The starting design is a 67-residue helical minibinder set against the molybdopterin synthase sulfur carrier subunit from Alphaproteobacteria.

Target sequence: MKLLYFAWIRDDIGLDGEEISLPDGVKTVGELITLLKSRGDSYERGLRASEELKVAVNLEYANLDTPISDSDEVAFFPPVTGGKND

Starting binder sequence: SEAAARAIMESLFREFQAEVDSGKSPLSKQEKEEKYMNRFERLAEGFPEKIVAMLLVEFMKRMRAYQ

Folding the sequences together gives this model.
Amino acid sequence: MKLLYFAWIRDDIGLDGEEISLPDGVKTVGELITLLKSRGDSYERGLRASEELKVAVNLEYANLDTPISDSDEVAFFPPVTGGKND
Amino acid sequence: SEAAARAIMESLFREFQAEVDSGKSPLSKQEKEEKYMNRFERLAEGFPEKIVAMLLVEFMKRMRAYQ
């Protein structure tokens, strides 16, 4: 599985991206985030607002329930912060 | 169309390059990336989400590489 980290997520984690082997019990974006946060404080900090993060799986926007597989590319971006009025 | 959304992205990338090249931006690398990410998403409202997501990944990769 290929992971991409952007903006402050990249700065907090300290990596532009990485490649991991997806454990058998990890089947959704939400479970992947939980796995990544268990790796250390930098991941926990970078992925803290998991329900607000923007995630793309294979170049398609995803949510926490989106299924994933070991062949997928998952990109993490900050949430859009400009407010609904702008 | 994809071509119209890409034109928006390319225009914003040129503005990003100019801001970086000026050396006078008060924004950090991450802050500039977030600024232009947010601008792209706003200008791309109304395009199919699949096109927007594809271009956003490309745009973020290009901005990261330029800095």

Every structure here is predicted, and each effect comes from comparing modelled interfaces rather than from measurement.

The binder's second helix runs past target A7, W8, R10 and D11 toward the loop around target P78. Its third helix lies across target F6, F77, L59 and Y61. Each variant edits the parent sequence, meaning the best binder design up to that point.

## L56F

Is the L56F variant worse at binding the target than the parent sequence? Yes, it is predicted to be worse. Binder L56, in helix 3, rests against target Y61 and F77. Phenylalanine may be too bulky to fit beside those rings, but the variant cannot be placed reliably on the target, so its contacts are unknown.

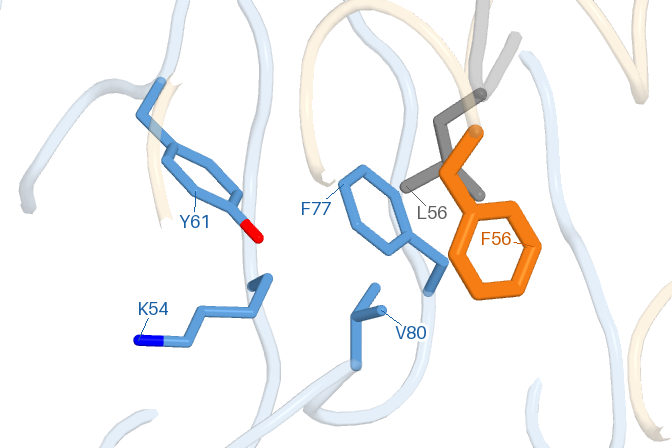
Binder edit L56F, with the old side chain gray, the new one orange, and target K54, Y61, F77 and V80 blue. In every panel, a dashed line is a polar contact in that particular model; some don't hold up in repeat predictions, and the text doesn't count them.

## M60A

Does M60A leave binding better or worse than in the parent sequence? Worse, by prediction. Binder M60 reaches from helix 3 to target F6 and F77. Alanine probably leaves this aromatic patch poorly covered, although no dependable arrangement of the complex emerges to confirm it.

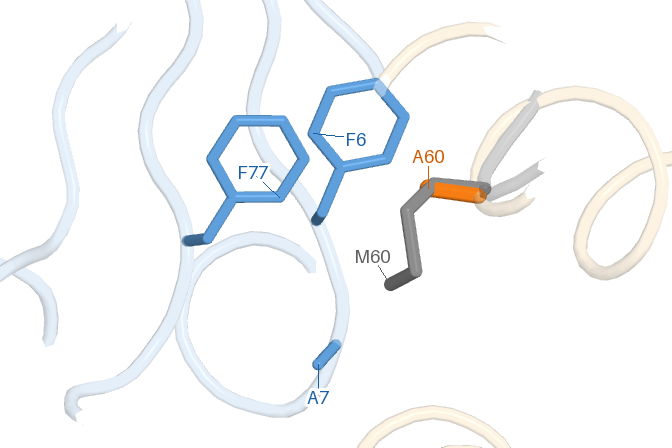
Binder edit M60A beside target F6, A7 and F77.

## R42S

Does the R42S variant gain or lose affinity? Neither; predicted affinity is about the same. Binder R42, in helix 2, lies against target D86, while serine finds no lasting partner. That contact with the very end of the target seems to contribute little.

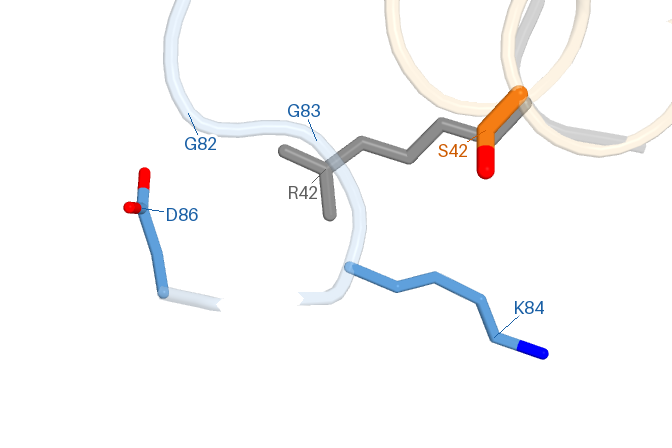
Binder edit R42S near target G82, G83, K84 and D86.

## K50S

True or false: K50S changes binding very little? True, in the model. Binder K50, in helix 3, forms a salt bridge with target E60, whereas serine only grazes target L59. Charge pairs often add little when water can satisfy both partners, which may be the case here.

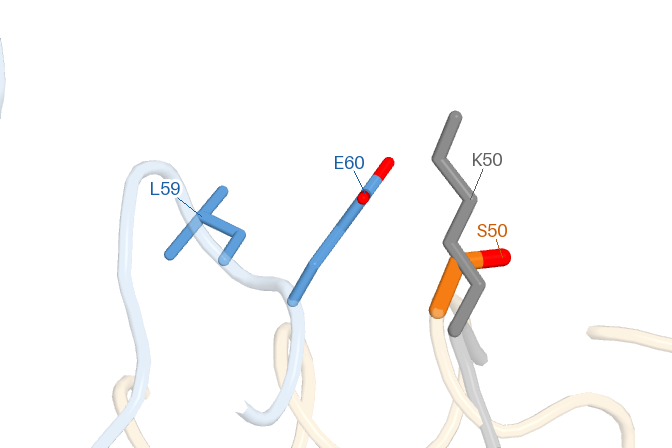
Binder edit K50S with target L59 and E60.

## R42K

Does R42K improve binding, or is it a liability? Neither; it is predicted to be neutral. Lysine keeps the positive charge but loses arginine's contact with target D86, again suggesting that this contact is dispensable. The starting design remains the parent sequence.

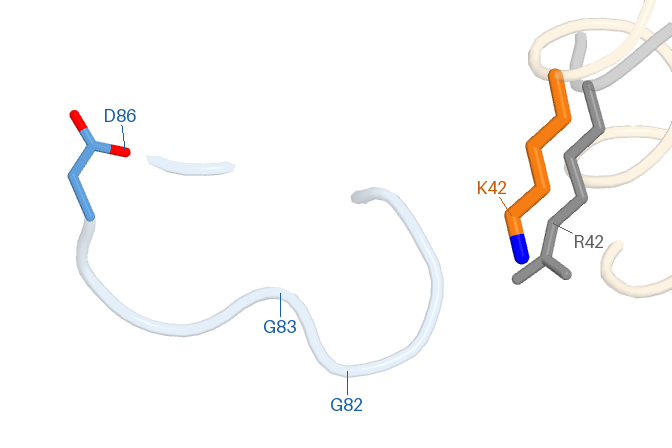
Binder edit R42K near target G82, G83 and D86.

## Q30S

Does Q30S cost anything in binding? No, it brings a large predicted gain. Binder Q30, in helix 2, leans on target A7, W8 and D11. Serine still touches A7 and adds hydrogen bonds to its backbone and to target R10 and D11. The short side chain appears to hold its hydroxyl at a suitable distance for these partners. Q30S joins the parent sequence.

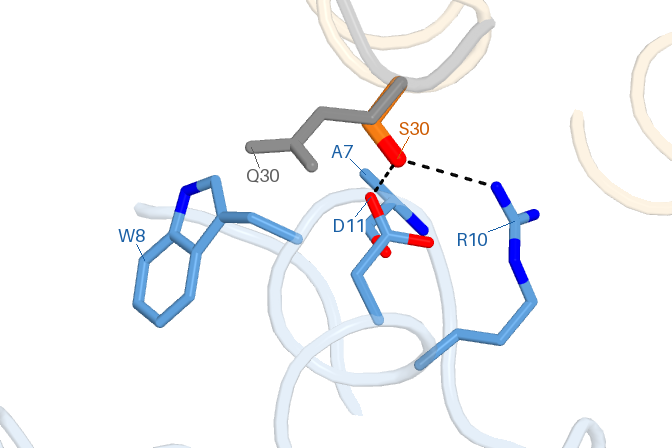
Binder edit Q30S among target A7, W8, R10 and D11.

## S30M

Is the S30M variant a weaker binder than the parent sequence? Yes, it is predicted to be far weaker. Methionine touches target A7 and W8 but makes none of serine's hydrogen bonds. Elsewhere, binder E34 leaves target P78, and binder R64 sits near the similarly charged target R10. With both glutamine and methionine trailing serine, the site seems to prefer a small polar residue.

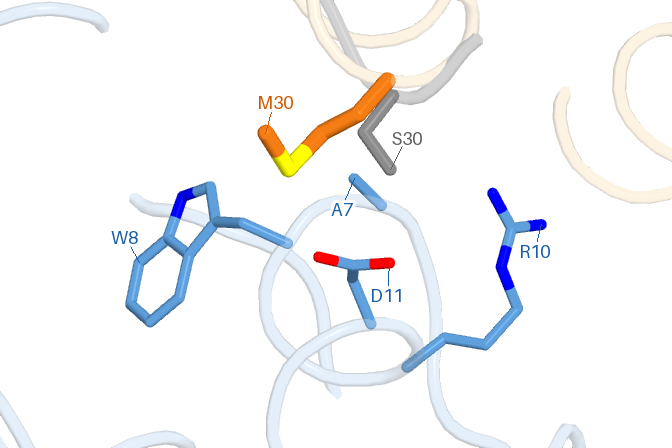
Binder edit S30M among target A7, W8, R10 and D11.

## M37W, N38H, E41L and E49I

Do M37W, N38H, E41L and E49I together leave binding better or worse? Much worse, as computed. In the parent's helix 2, M37 meets target P78, N38 brushes target P79 and V80, and E41 contacts target K54 and V80 and hydrogen-bonds to target Y61. Binder E49, in helix 3, also touches that tyrosine. The variant has no trustworthy placement. Crowding by tryptophan is plausible, but no single edit can be blamed.

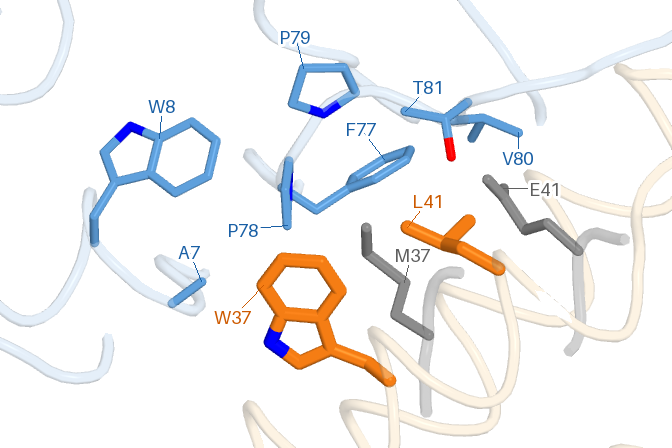
Binder edits M37W and E41L near target A7, W8 and F77 through T81.

## M37G

Does the M37G variant gain or lose affinity? It loses predicted affinity. Binder M37 lies against target P78, and glycine has no side chain to take over that contact. Glycine also tends to destabilize helices, so both lost packing and a looser helix 2 may contribute.

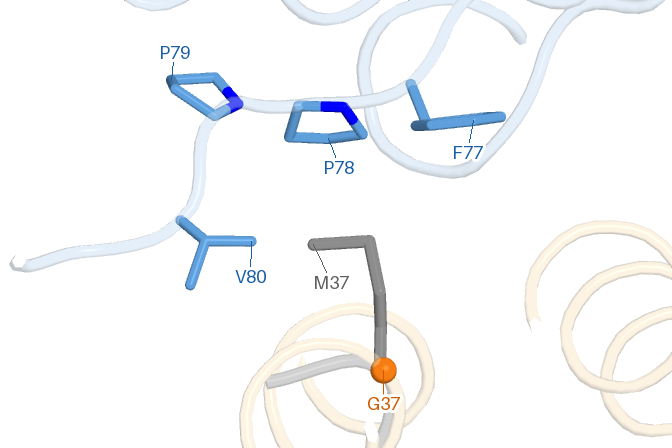
Binder edit M37G beside target F77, P78, P79 and V80.

## R64Q

True or false: R64Q makes little difference to binding? False; predicted binding improves. Binder R64, in helix 3, touches target D16 and hydrogen-bonds to its backbone. Glutamine bonds instead to the backbone of target Y5 and nestles against target F6, R10 and D16. A neutral amide probably suits the space beside R10 better than another positive charge. Although binder S30 loses its hydrogen bonds to target A7 and R10, R64Q is carried forward.

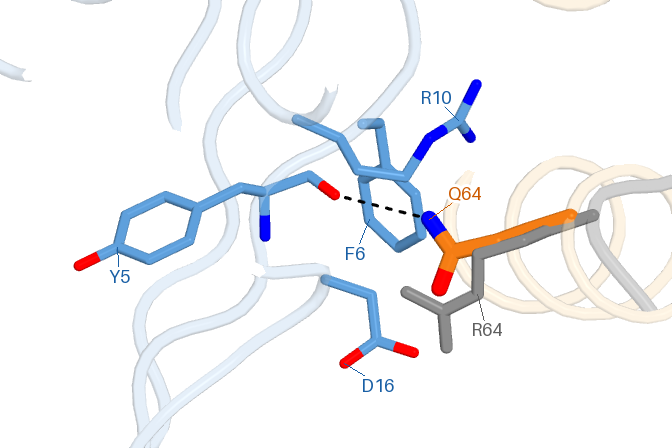
Binder edit R64Q with target Y5, F6, R10 and D16.

## V57A

Does V57A improve binding, or is it a liability? It is a predicted liability. Binder V57, in helix 3, sits against target L59 and F77, while alanine only skims these and target F6. The smaller side chain likely underfills this hydrophobic site. Binder Q64 also shifts its hydrogen bond from target Y5 to R10.

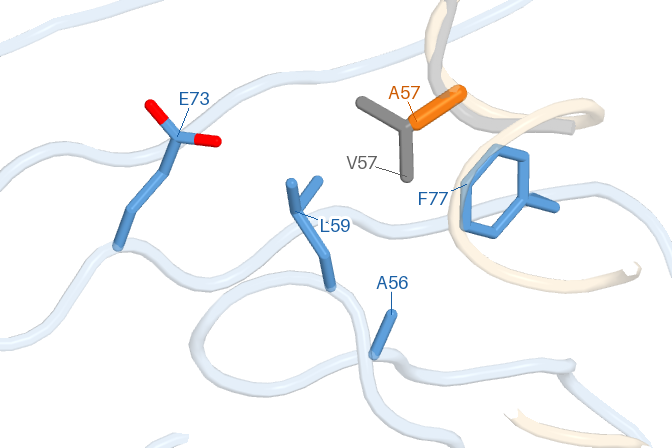
Binder edit V57A near target A56, L59, E73 and F77.

## E41R

Does E41R cost anything in binding? Yes, modelled binding falls sharply. Binder E41, in helix 2, forms a salt bridge with target K54 and a hydrogen bond with target Y61, and touches target V80. Arginine keeps only the V80 contact, and its positive charge may be repelled by target K54. Binder V52 also loses target Y61, and binder Q64 bonds to target R10 in place of Y5.

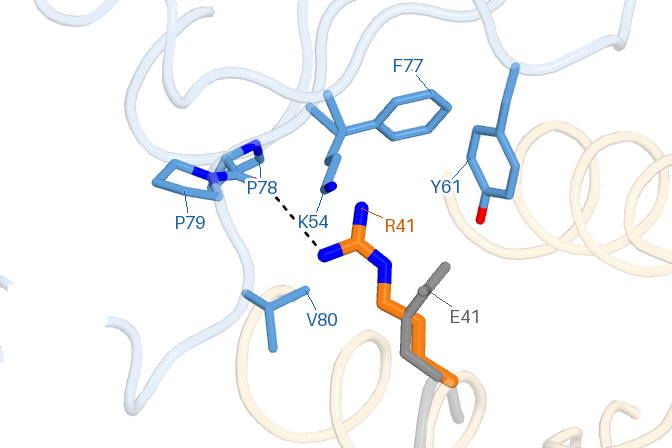
Binder edit E41R with target K54, Y61 and F77 through V80.

## M54K

Is the M54K variant worse at binding than the parent sequence? No, it is predicted to be roughly equivalent. At binder position 54, in helix 3, both side chains rest on target L59. Lysine's hydrocarbon stem can apparently stand in for methionine. The parent sequence keeps M54.

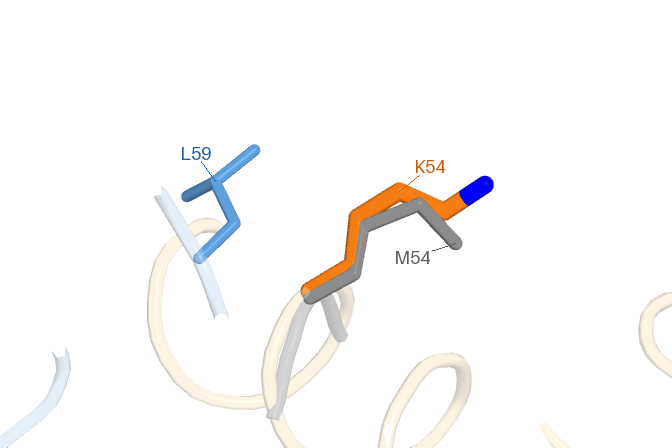
Binder edit M54K beside target L59.

## R42Q

Does R42Q leave binding better or worse? Neither; computed binding looks about equal. In this parent sequence, binder R42 has no persistent target contact, and glutamine makes none either. As with serine and lysine, the position appears tolerant, and the edit is not retained.

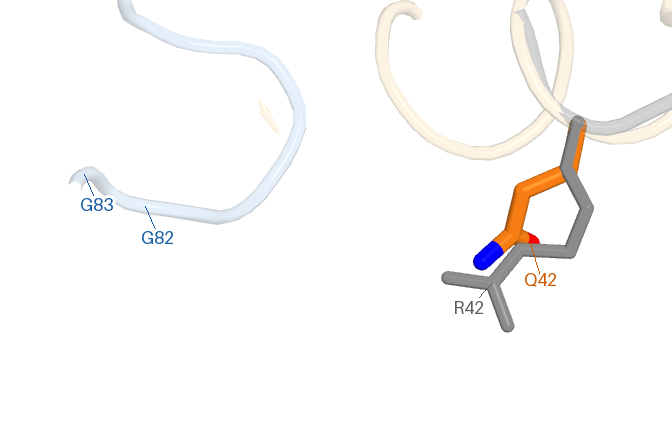
Binder edit R42Q near target G82 and G83.

## E19V

Does the E19V variant gain or lose affinity? It is expected to lose affinity. Binder position 19 lies in helix 1, and neither residue there keeps contact with the target. Binder Q64 swaps its hydrogen bond from target Y5 to R10, but the contacts offer no clear explanation for the loss.

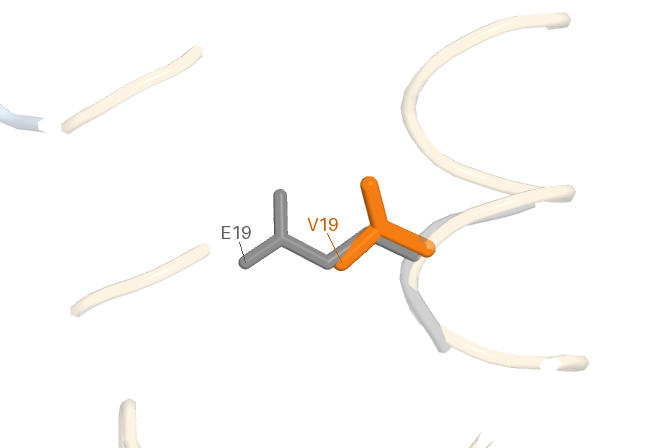
Binder edit E19V, with no target residue close enough to be drawn.

## K29Y, E34Q, E41V and R42S

True or false: K29Y, E34Q, E41V and R42S together change binding very little? False; modelled binding improves, and all four helix 2 edits enter the parent sequence.

Binder Y29 only grazes target R10, as lysine does, and position 42 still lacks a steady partner. Binder Q34 keeps the contact with target P78 and adds a hydrogen bond to the backbone of P79, plausibly because an amide can donate one where a carboxylate cannot. Binder V41 retains target V80 but gives up glutamate's bonds to target K54 and Y61.

Nearby, binder M37 moves from target P78 to F77, and binder N38 settles against target V80 and T81. Binder V52 and V57 lose target Y61 and F77, respectively. No edit can be credited alone, but the bonds made by E41 are evidently dispensable in this combination.

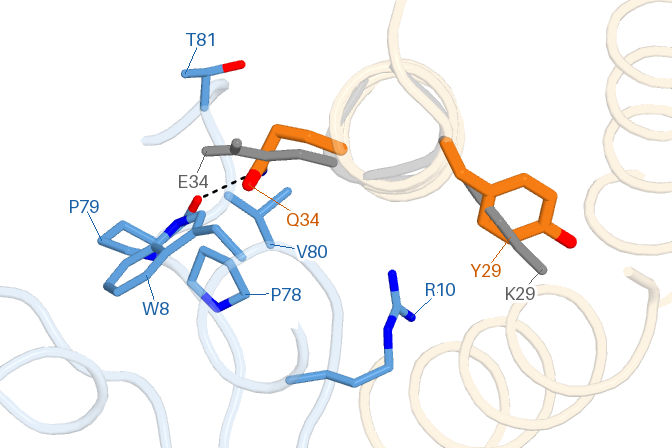
Binder edits E34Q and K29Y near target W8, R10 and P78 through T81.

## M60A in the current parent sequence

Does M60A improve binding in this setting, or is it a liability? It is again a predicted liability. Alanine still contacts target F6 and F77, but presumably covers less of their rings than methionine. Binder V57 regains target F77, while binder N38 no longer packs against target T81.

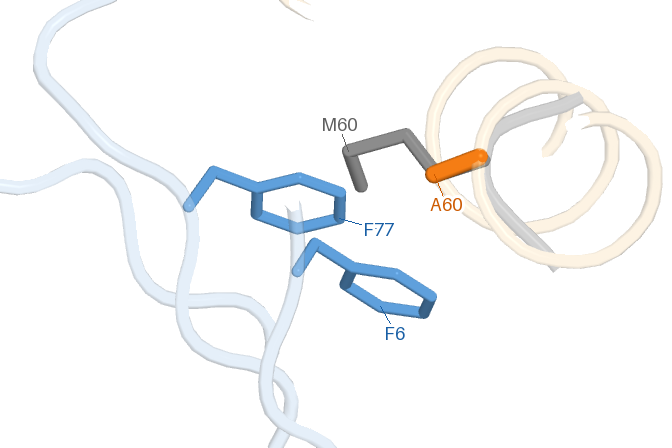
Binder edit M60A beside target F6 and F77.

## E33Q

Does E33Q cost anything in binding? Yes, the predicted loss is large. Binder E33, in helix 2, touches target A7 and forms a salt bridge with target R10. Glutamine offers only a hydrogen bond to the A7 backbone. Binder Q64 also loses contact with R10, while binder M37 regains target P78. Since glutamate and glutamine are similar in size, the missing charge is the likely cause.

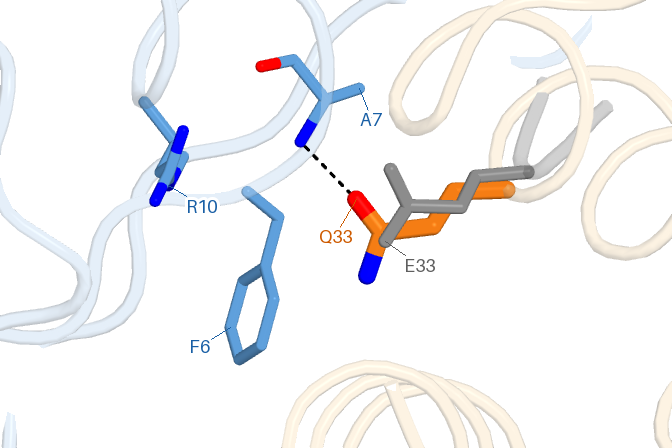
Binder edit E33Q with target F6, A7 and R10.

## M60W

Is the M60W variant worse at binding than the parent sequence? Yes, by prediction. Tryptophan keeps methionine's contacts with target F6 and F77 and also reaches target A7 and P78. However, binder M37, N38 and M54 lose their packing against target F77, V80 and L59, respectively. The large ring may gain its own contacts by displacing its neighbors.

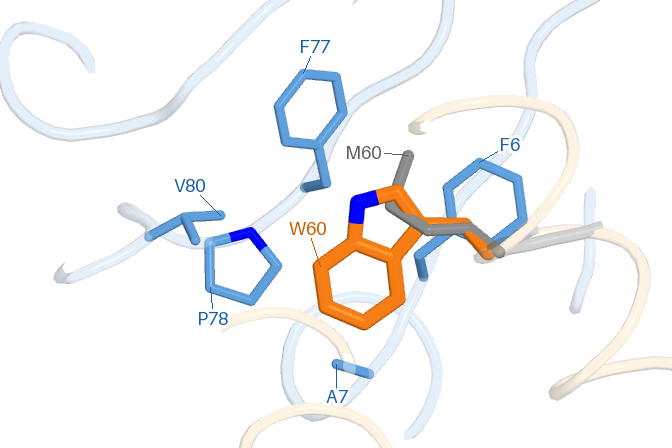
Binder edit M60W among target F6, A7, F77, P78 and V80.

## The resulting design and the target's preferences

The best design overall carries K29Y, Q30S, E34Q, E41V, R42S and R64Q. It is predicted to bind far better than the start, with a confidently modelled interface.

Its sequence: SEAAARAIMESLFREFQAEVDSGKSPLSYSEKEQKYMNRFVSLAEGFPEKIVAMLLVEFMKRMQAYQ

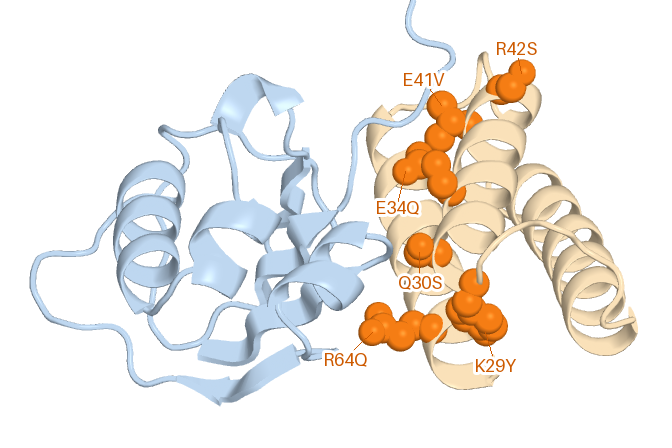
The whole final complex, with the target pale blue, the binder pale orange and side chains that differ from the start as orange spheres.

Around target A7, R10 and D11, the predictions favor closely matched polar residues on the binder: a small serine at 30, a negatively charged glutamate at 33 and a neutral glutamine at 64. Over target F6, L59 and F77, they favor medium-sized hydrophobic side chains, namely binder M37, L56, V57 and M60. Along the target loop from P78 to T81, binder Q34 and N38 supply hydrogen bonds and V41 supplies packing, though none of these three is shown to help in isolation. Binder positions 42, 50 and 54 tolerate the replacements tried.

The predictions argue against shrinking binder residues 37, 57 or 60, placing large aromatics at 56 or 60, lengthening residue 30, neutralizing residue 33, or putting arginine at 41. They also disfavor valine at 19, even though it lies away from the interface.